Substitutions in a nanobody against a pentapeptide repeat protein

The binder, a nanobody, covered a patch of strands and bordering loops on a pentapeptide repeats family protein from Carnobacteriaceae, a surface mixing hydrophobic and charged side chains. All structures and binding outcomes here were model predictions, and experiments might disagree.

Target sequence: MKPIKKELPRIPKQLILADFDEIEDEAFYENCLFENCTLSNRQLDKVCFKHSRFINVTFENMTFHQLELLDVEFHKCNISNTEMIGVILHRSLLKGSKFVGCNFSEGMVLDTSFEDCFGNYSFFSYTTFKRVVFEATSLIESDFFEVKWQKLQFDQCNLDGANFMNTDLRGLDFSTSTFEKIALSFDLLKGCTINPQQSLVLVAALGVNIS

Starting binder: QVQLQESGGGLVMTGGSLRLSCAVSGRTDIINIYAWFRQAPGKEREFVSGMNLRSRSTYSADSVKDRFTISRDKTKNTVYLQMNSLKPEDTAVYYCAASALSSDDDISNEDYYFYWGQGTQVTVSS

The two are predicted to dock like this:
Amino acid sequence: MKPIKKELPRIPKQLILADFDEIEDEAFYENCLFENCTLSNRQLDKVCFKHSRFINVTFENMTFHQLELLDVEFHKCNISNTEMIGVILHRSLLKGSKFVGCNFSEGMVLDTSFEDCFGNYSFFSYTTFKRVVFEATSLIESDFFEVKWQKLQFDQCNLDGANFMNTDLRGLDFSTSTFEKIALSFDLLKGCTINPQQSLVLVAALGVNIS
Amino acid sequence: QVQLQESGGGLVMTGGSLRLSCAVSGRTDIINIYAWFRQAPGKEREFVSGMNLRSRSTYSADSVKDRFTISRDKTKNTVYLQMNSLKPEDTAVYYCAASALSSDDDISNEDYYFYWGQGTQVTVSS
């Protein structure tokens, strides 16, 4: 599978060690390193993290409204079950991280990679993707309902039970990924790339008996 | 979802002025940047002027600097482009655009705008 050419996170060489002790609505963090810390039990509006790195950070019982993540990296983080409807992920990387049950619905994800992640049951409904790569990432039962996209790649992902209903699949390539079940709109399938095993899955979904 | 509709275009003589309006509706609370772009016949669309609501900064292309001013009326949810000292090279279709992004560094990059109006024609005659 050919790599997508995209912008990468712009993170400075020197970062300021920070924590979440004084975080409030509309907080703006720039050039920060958050390491081995937890943000819990908050609802925060219009927080922005810019040019920053998160290492072994946990979000616990968090809701973000209008979160913006610009030029950030998450390494070995756990943001599972975080509510972030309408999130902006711009020139960002999540690596070796968990976003199980995380809600990215109605988001905008630009120039972003998810690498070696666990994102089962995550929600990306009504999200816009532009130049986005999911690589070696588990997305079991994830929701990609009615997604708008331009250059979206799933490479070596587990998409079993994922939902792509009402999402245009022209040019999307599932062939290096796996699924035993997938929801999709057959009238939007033209131009999608699949492997031979996946063709059997789709034909069986039409009610065809395979012997 | 955000909807944008431009108005105020038309024919104007060189040296004249026009004010374009962009009516904004829908989920306007998610927008941090408004901008105007323009496209002359046979040319690529180009950035004209933009404003970042979060940083409160405004930016303009060098070709229109000091002649065009972007502004906003929050009460009316309307974005304006005041165009003064118009030149024939300003002739174009003008587009209003909006973005949820907040980065000033990317304000001139049309690739990061996902909400666009249909455009309004401005014609500057000699």

Residues were numbered sequentially along each chain, not by an antibody scheme. Each round modified the current lead, initially the starting binder, and was compared with it.

Round 1. The D106->L variant's predicted affinity sank below the current lead's. In the binder's CDR3, D106 had formed salt bridges with target R10 and R91. Leucine could not pair with those charges, which probably explained why the variant had no reliable pose.

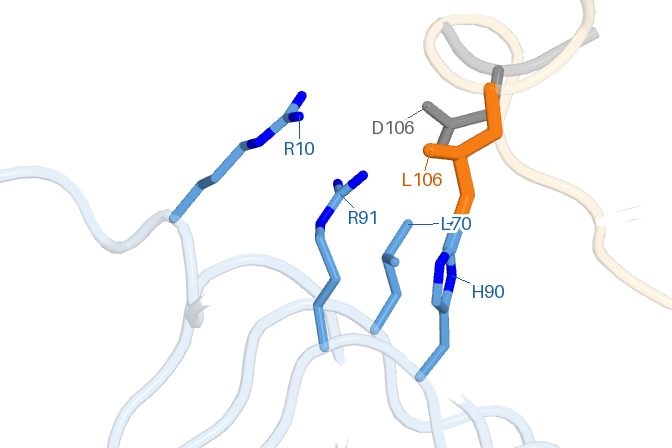
D106->L near target R10 and R91, with the old side chain gray, the new one orange and target residues blue. Each close-up shows one of several predicted models, with close polar atoms joined by dashes; the text follows the consensus of the predictions, so the two can differ.

Round 2. Together, D106->L and F114->Q made the binder bind worse in the prediction. F114, also in CDR3, had rested against target M108, L110, T128 and K130. The pose was again uncertain, and since D106->L alone had done that, glutamine's effect remained unknown.

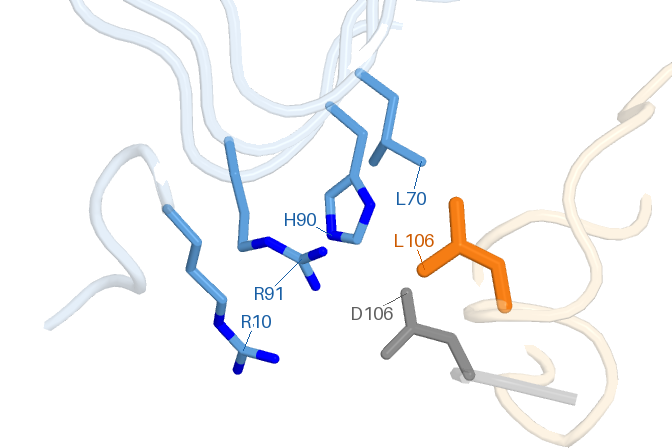
D106->L with target R10, L70, H90 and R91.

Round 3. According to the prediction, the R27->F, L101->I and D111->V variant bound worse than the current lead, with no dependable pose. R27 in CDR1 had lacked steady contacts, while L101 in CDR3 had touched target I88 and L110. Binder D111 had formed salt bridges with target K130 and R131, making its lost charge a plausible cause.

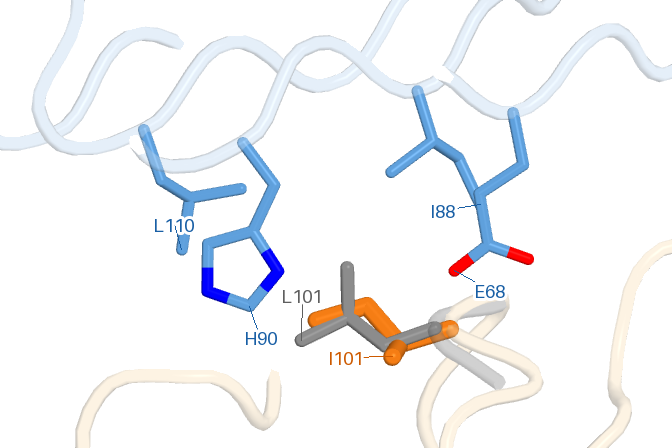
L101->I with target I88, H90 and L110.

Round 4. After A100->R, the binder was predicted to hold the target more tightly than the current lead did. This CDR3 alanine had touched target I88. Arginine instead hydrogen-bonded to the backbone of target G86 and lay against M108, which binder Y115 no longer touched. Its reach and polar tip probably helped, and it was carried forward.

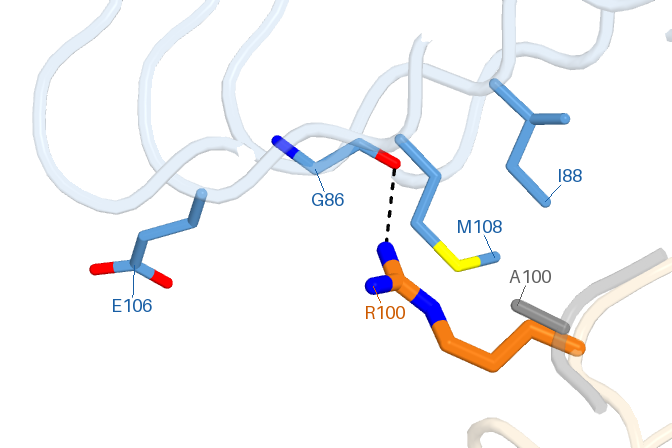
A100->R with target G86, I88, E106 and M108.

Round 5. The L101->D, Y112->L and F114->E variant's computed affinity rose above the current lead's. D101 stayed against target I88 and added a hydrogen bond to H90. L112 lost tyrosine's hydrogen bonds to target H90 and D111 and most of its packing, while E114 kept M108 but lost L110.

Elsewhere, binder N32 bonded to target E68, binder D105 paired with R10, and R100 moved from G86 and M108 to I88. The new polar contacts may have outweighed the lost aromatic packing. All three substitutions were kept, with no way to divide the credit.

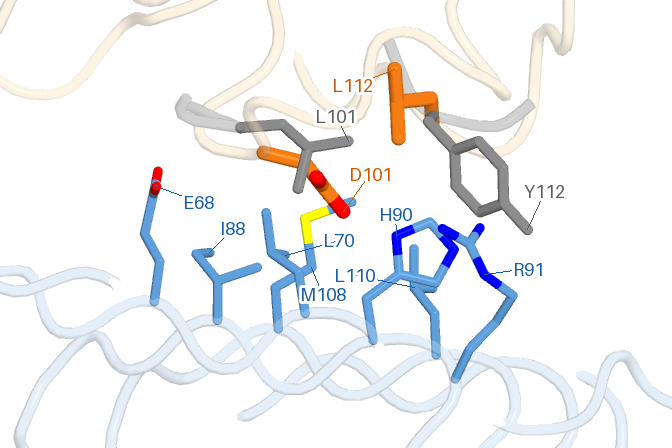
L101->D and Y112->L with target I88, H90, M108 and L110.

Round 6. Combining N32->K, D101->L and S103->D made modelled binding worse. K32 in CDR1 hydrogen-bonded to target Q66 instead of E68, and L101 gained packing but lost the hydrogen bond to H90. D103, replacing a serine with little contact, paired with target R91 but sat near acidic D71. Binder D105 also lost R10. The new salt bridge apparently did not cover these costs.

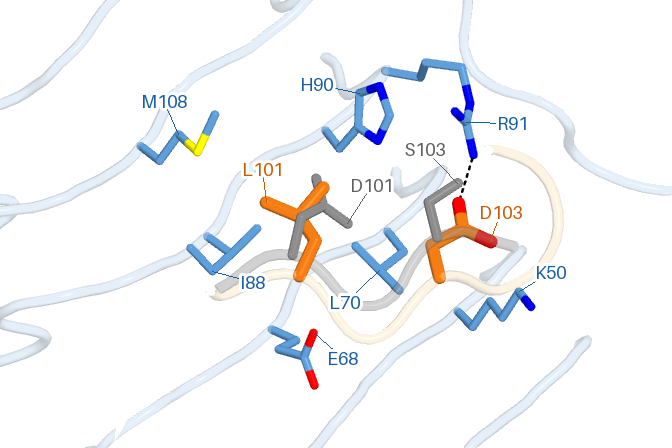
D101->L and S103->D with target I88, H90, R91 and M108.

Round 7. According to the prediction, the D106->M and D111->N variant bound far worse than the current lead. The two aspartates had paired with target R91 and R131, respectively. Neutralizing both probably removed key anchors, and no trustworthy pose emerged.

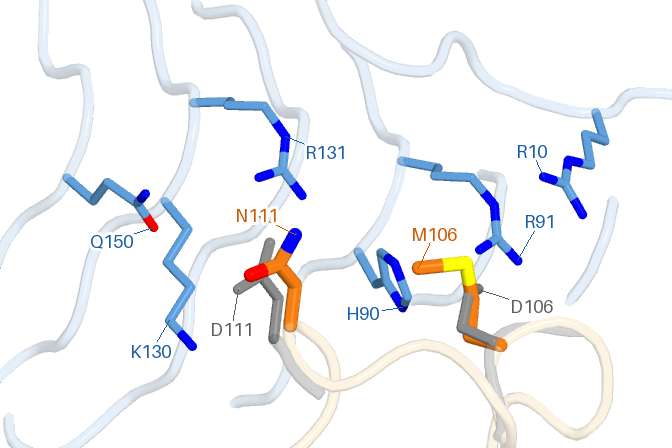
D106->M and D111->N with target R91, K130 and R131.

Round 8. After D29->Y and I30->F, the binder was expected to hold on far more loosely than the current lead. Both CDR1 residues had only grazed target Q66, and D29 also K46. The variant had no clear pose. Aromatic bulk may have crowded this edge, but the old contacts did not explain the drop.

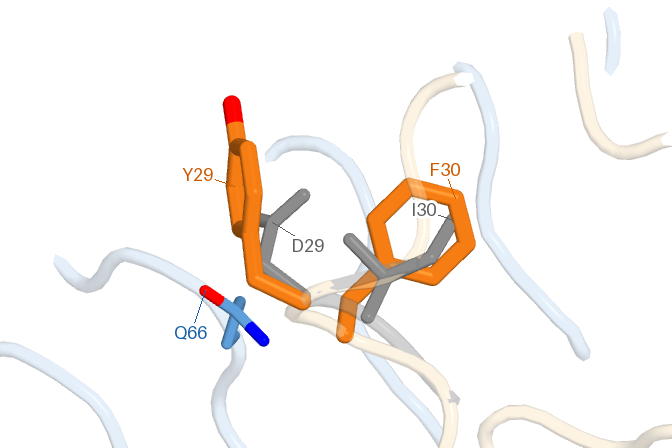
D29->Y and I30->F near target Q66, with the variant laid onto the earlier pose.

Round 9. The S102->D, D105->E and L112->F variant's predicted affinity fell far below the current lead's, and its placement was uncertain. In CDR3, S102 had hydrogen-bonded to target E68, D105 had paired with R10, and L112 had made only faint contacts. An aspartate facing E68 could have been repelled, though this was not isolated.

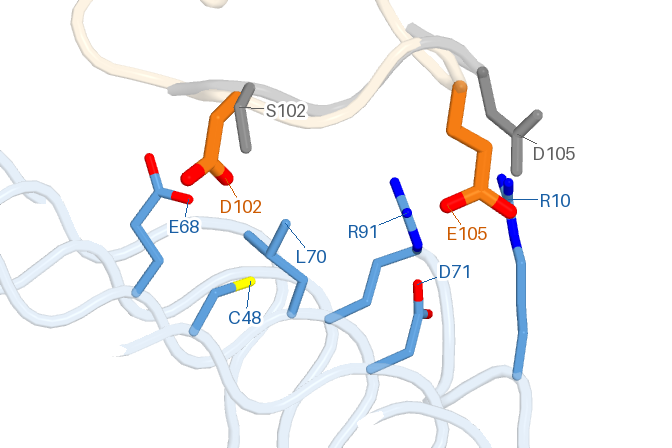
S102->D and D105->E near target R10 and E68, with the variant laid onto the earlier pose.

Round 10. The substitutions S102->G, D106->W and Y113->R made computed binding far worse and left the pose unresolved. They removed the hydroxyl facing target E68 and the charge facing R91, both likely costs. Y113 in CDR3 had only brushed target K130, whose charge might have repelled arginine.

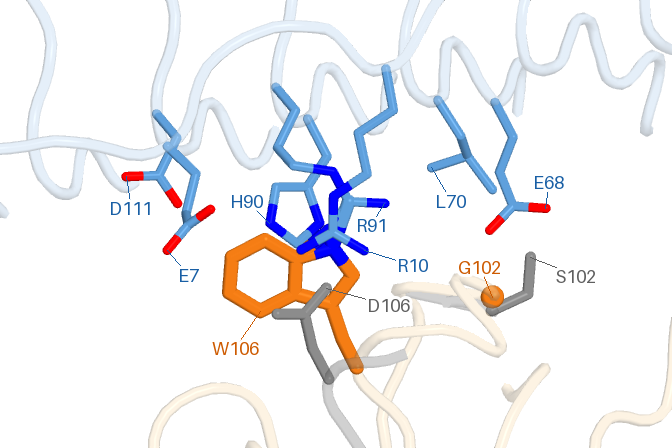
D106->W and S102->G with target R10, E68 and R91.

Round 11. According to the prediction, the D105->E and D106->Y variant bound far worse than the current lead. E105 left target R10 for K50 and H51, near acidic D71. Y106 lay against target R10 and R91 and hydrogen-bonded to R10, but could form no salt bridge. Binder D101 paired with R91 instead, close to acidic E68, and binder D111 lost its backbone bond to K130. The rearranged charges seemed a poor substitute.

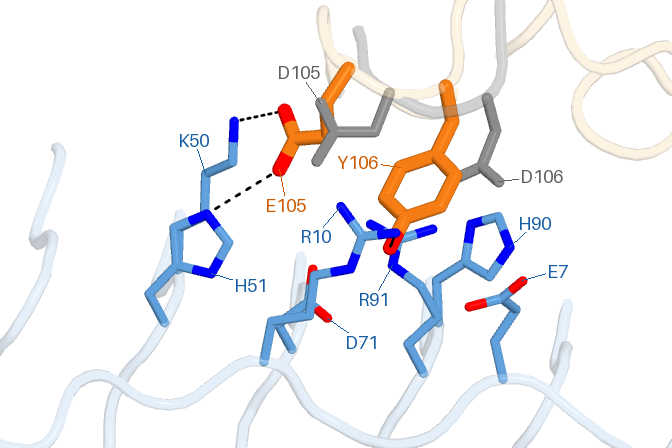
D105->E and D106->Y with target R10, K50, H51 and R91.

Round 12. After S102->N, the modelled binder held on far more loosely than the current lead and had no credible pose. Asparagine could also donate hydrogen bonds, so the site beside target E68 probably needed serine's particular size and geometry.

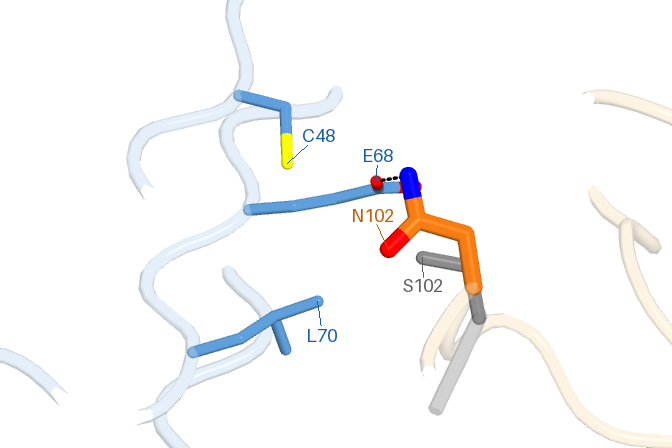
S102->N with target C48, E68 and L70.

Round 13. The D29->H and D111->Y variant's expected affinity dropped below the current lead's. The binder took a different pose, with H29 against target F28 and hydrogen-bonded to K50 and E68. Y111 kept none of aspartate's contacts with target K130 and R131, and losing that anchor may have allowed the move.

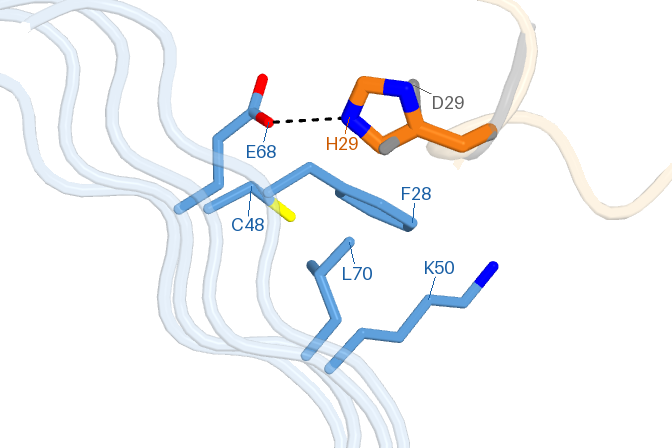
D29->H with target F28, K50 and E68, the old binder laid onto the new pose.

Round 14. Pairing D29->S with D101->G made predicted binding far worse. S29 remained peripheral, while G101 lost the hydrogen bond to target H90 and scarcely reached I88. The pose shifted: R54 in CDR2 gained contacts with target K46, Q66 and E68, but binder N32 and S102 lost E68, and R100 lost I88. Glycine may have left CDR3 unsupported.

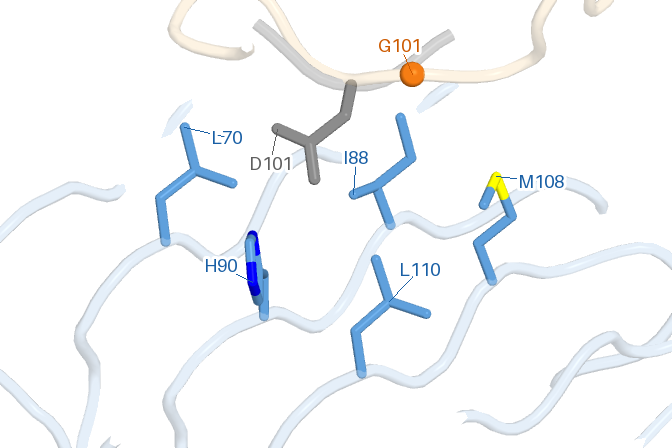
D101->G with target I88, H90, M108 and L110.

Round 15. According to the prediction, the I30->R and S108->D variant bound better than the current lead. R30 settled against target Q66, which isoleucine had only skimmed. Binder position 108 in CDR3 made no steady contact before or after, and binder D105 came near target D71, a like charge. The contacts explained the gain only partly. Both substitutions were carried forward.

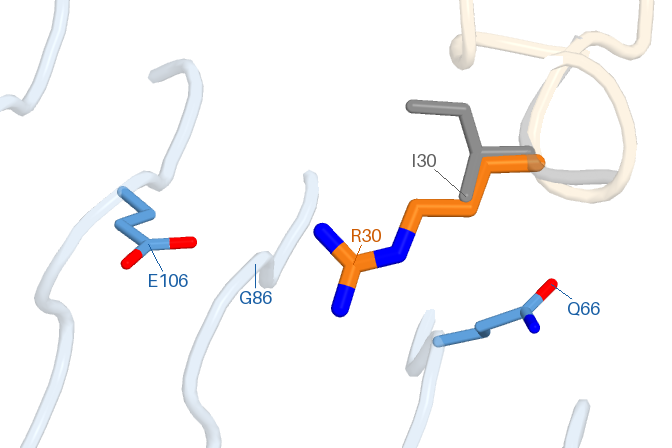
I30->R with target Q66, G86 and E106.

Round 16. After D111->S and Y113->E, the binder's computed hold was far looser than the current lead's, with no settled pose. Serine could not replace the salt bridge to target R131. An acid at position 113, previously only just touching target K130, apparently did not compensate.

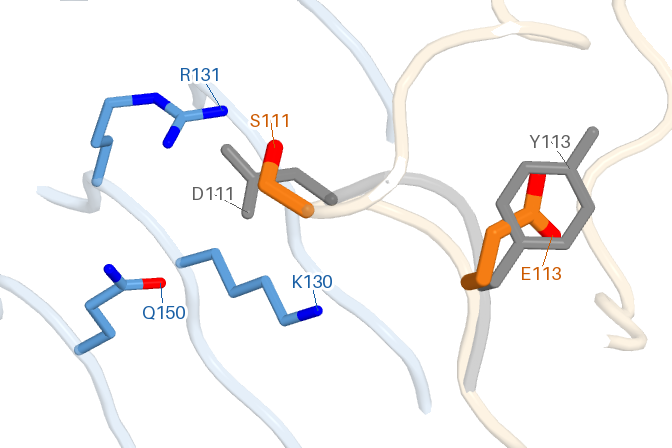
D111->S and Y113->E near target K130 and R131, with the variant laid onto the earlier pose.

Round 17. The D29->E and R54->Q variant's modelled affinity sank far below the current lead's. E29 remained marginal. R54 had hydrogen-bonded to the backbone of target K46 and paired with E68, whereas glutamine only grazed E68. Binder S103 also lost a hydrogen bond to target R91. Losing the arginine was the likelier cause.

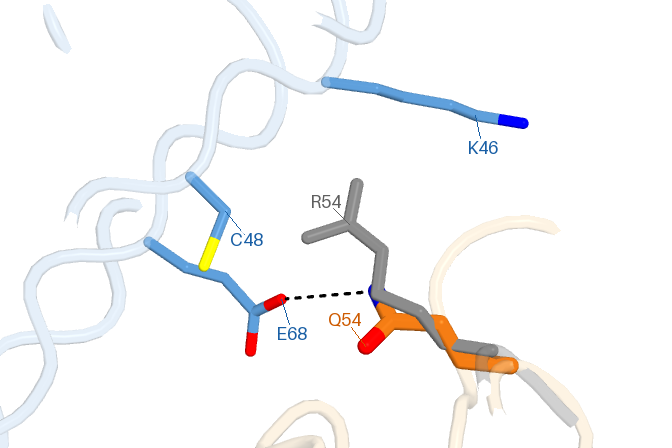
R54->Q with target K46, C48 and E68.

Round 18. Together, D29->G, N32->Y and S102->G made predicted binding far worse, and no convincing pose formed. D29 and N32 had touched the target only lightly, while S102 had bonded to target E68 through both backbone and side chain. Its missing hydroxyl probably contributed.

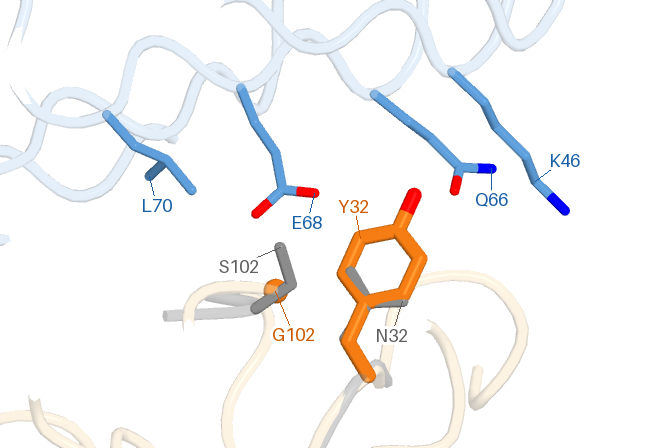
S102->G and N32->Y near target Q66 and E68, with the variant laid onto the earlier pose.

The best design came from round 15 and carried I30->R, A100->R, L101->D, S108->D, Y112->L and F114->E. It was predicted to bind far better than the starting binder, with moderate confidence in its interface.

Final binder: QVQLQESGGGLVMTGGSLRLSCAVSGRTDRINIYAWFRQAPGKEREFVSGMNLRSRSTYSADSVKDRFTISRDKTKNTVYLQMNSLKPEDTAVYYCAASRDSSDDDIDNEDLYEYWGQGTQVTVSS

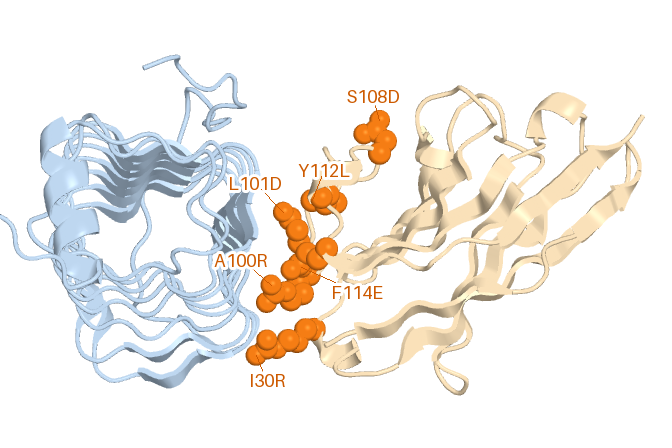
The whole final complex, with the target pale blue, the binder pale orange and side chains that differ from the start as orange spheres.

The predictions favored a binder that matched this target's charges, mainly through CDR3: aspartates at binder 105, 106 and 111 facing target R10, R91 and K130/R131, and both a small serine at 102 and an arginine at 54 facing target E68. They also favored arginine at 100 against target I88. Aspartate at 101 beside target H90, glutamate at 114 on M108 and arginine at 30 on Q66 belonged to improved combinations, and the aromatics at 112 and 114 appeared dispensable.

The predictions argued against neutralizing binder 106, 111 or 54, replacing S102, stripping the side chain from 101, or placing aromatics at both 29 and 30. Of these, only changes at 102 and 106 were tried alone, so the rest remained less certain.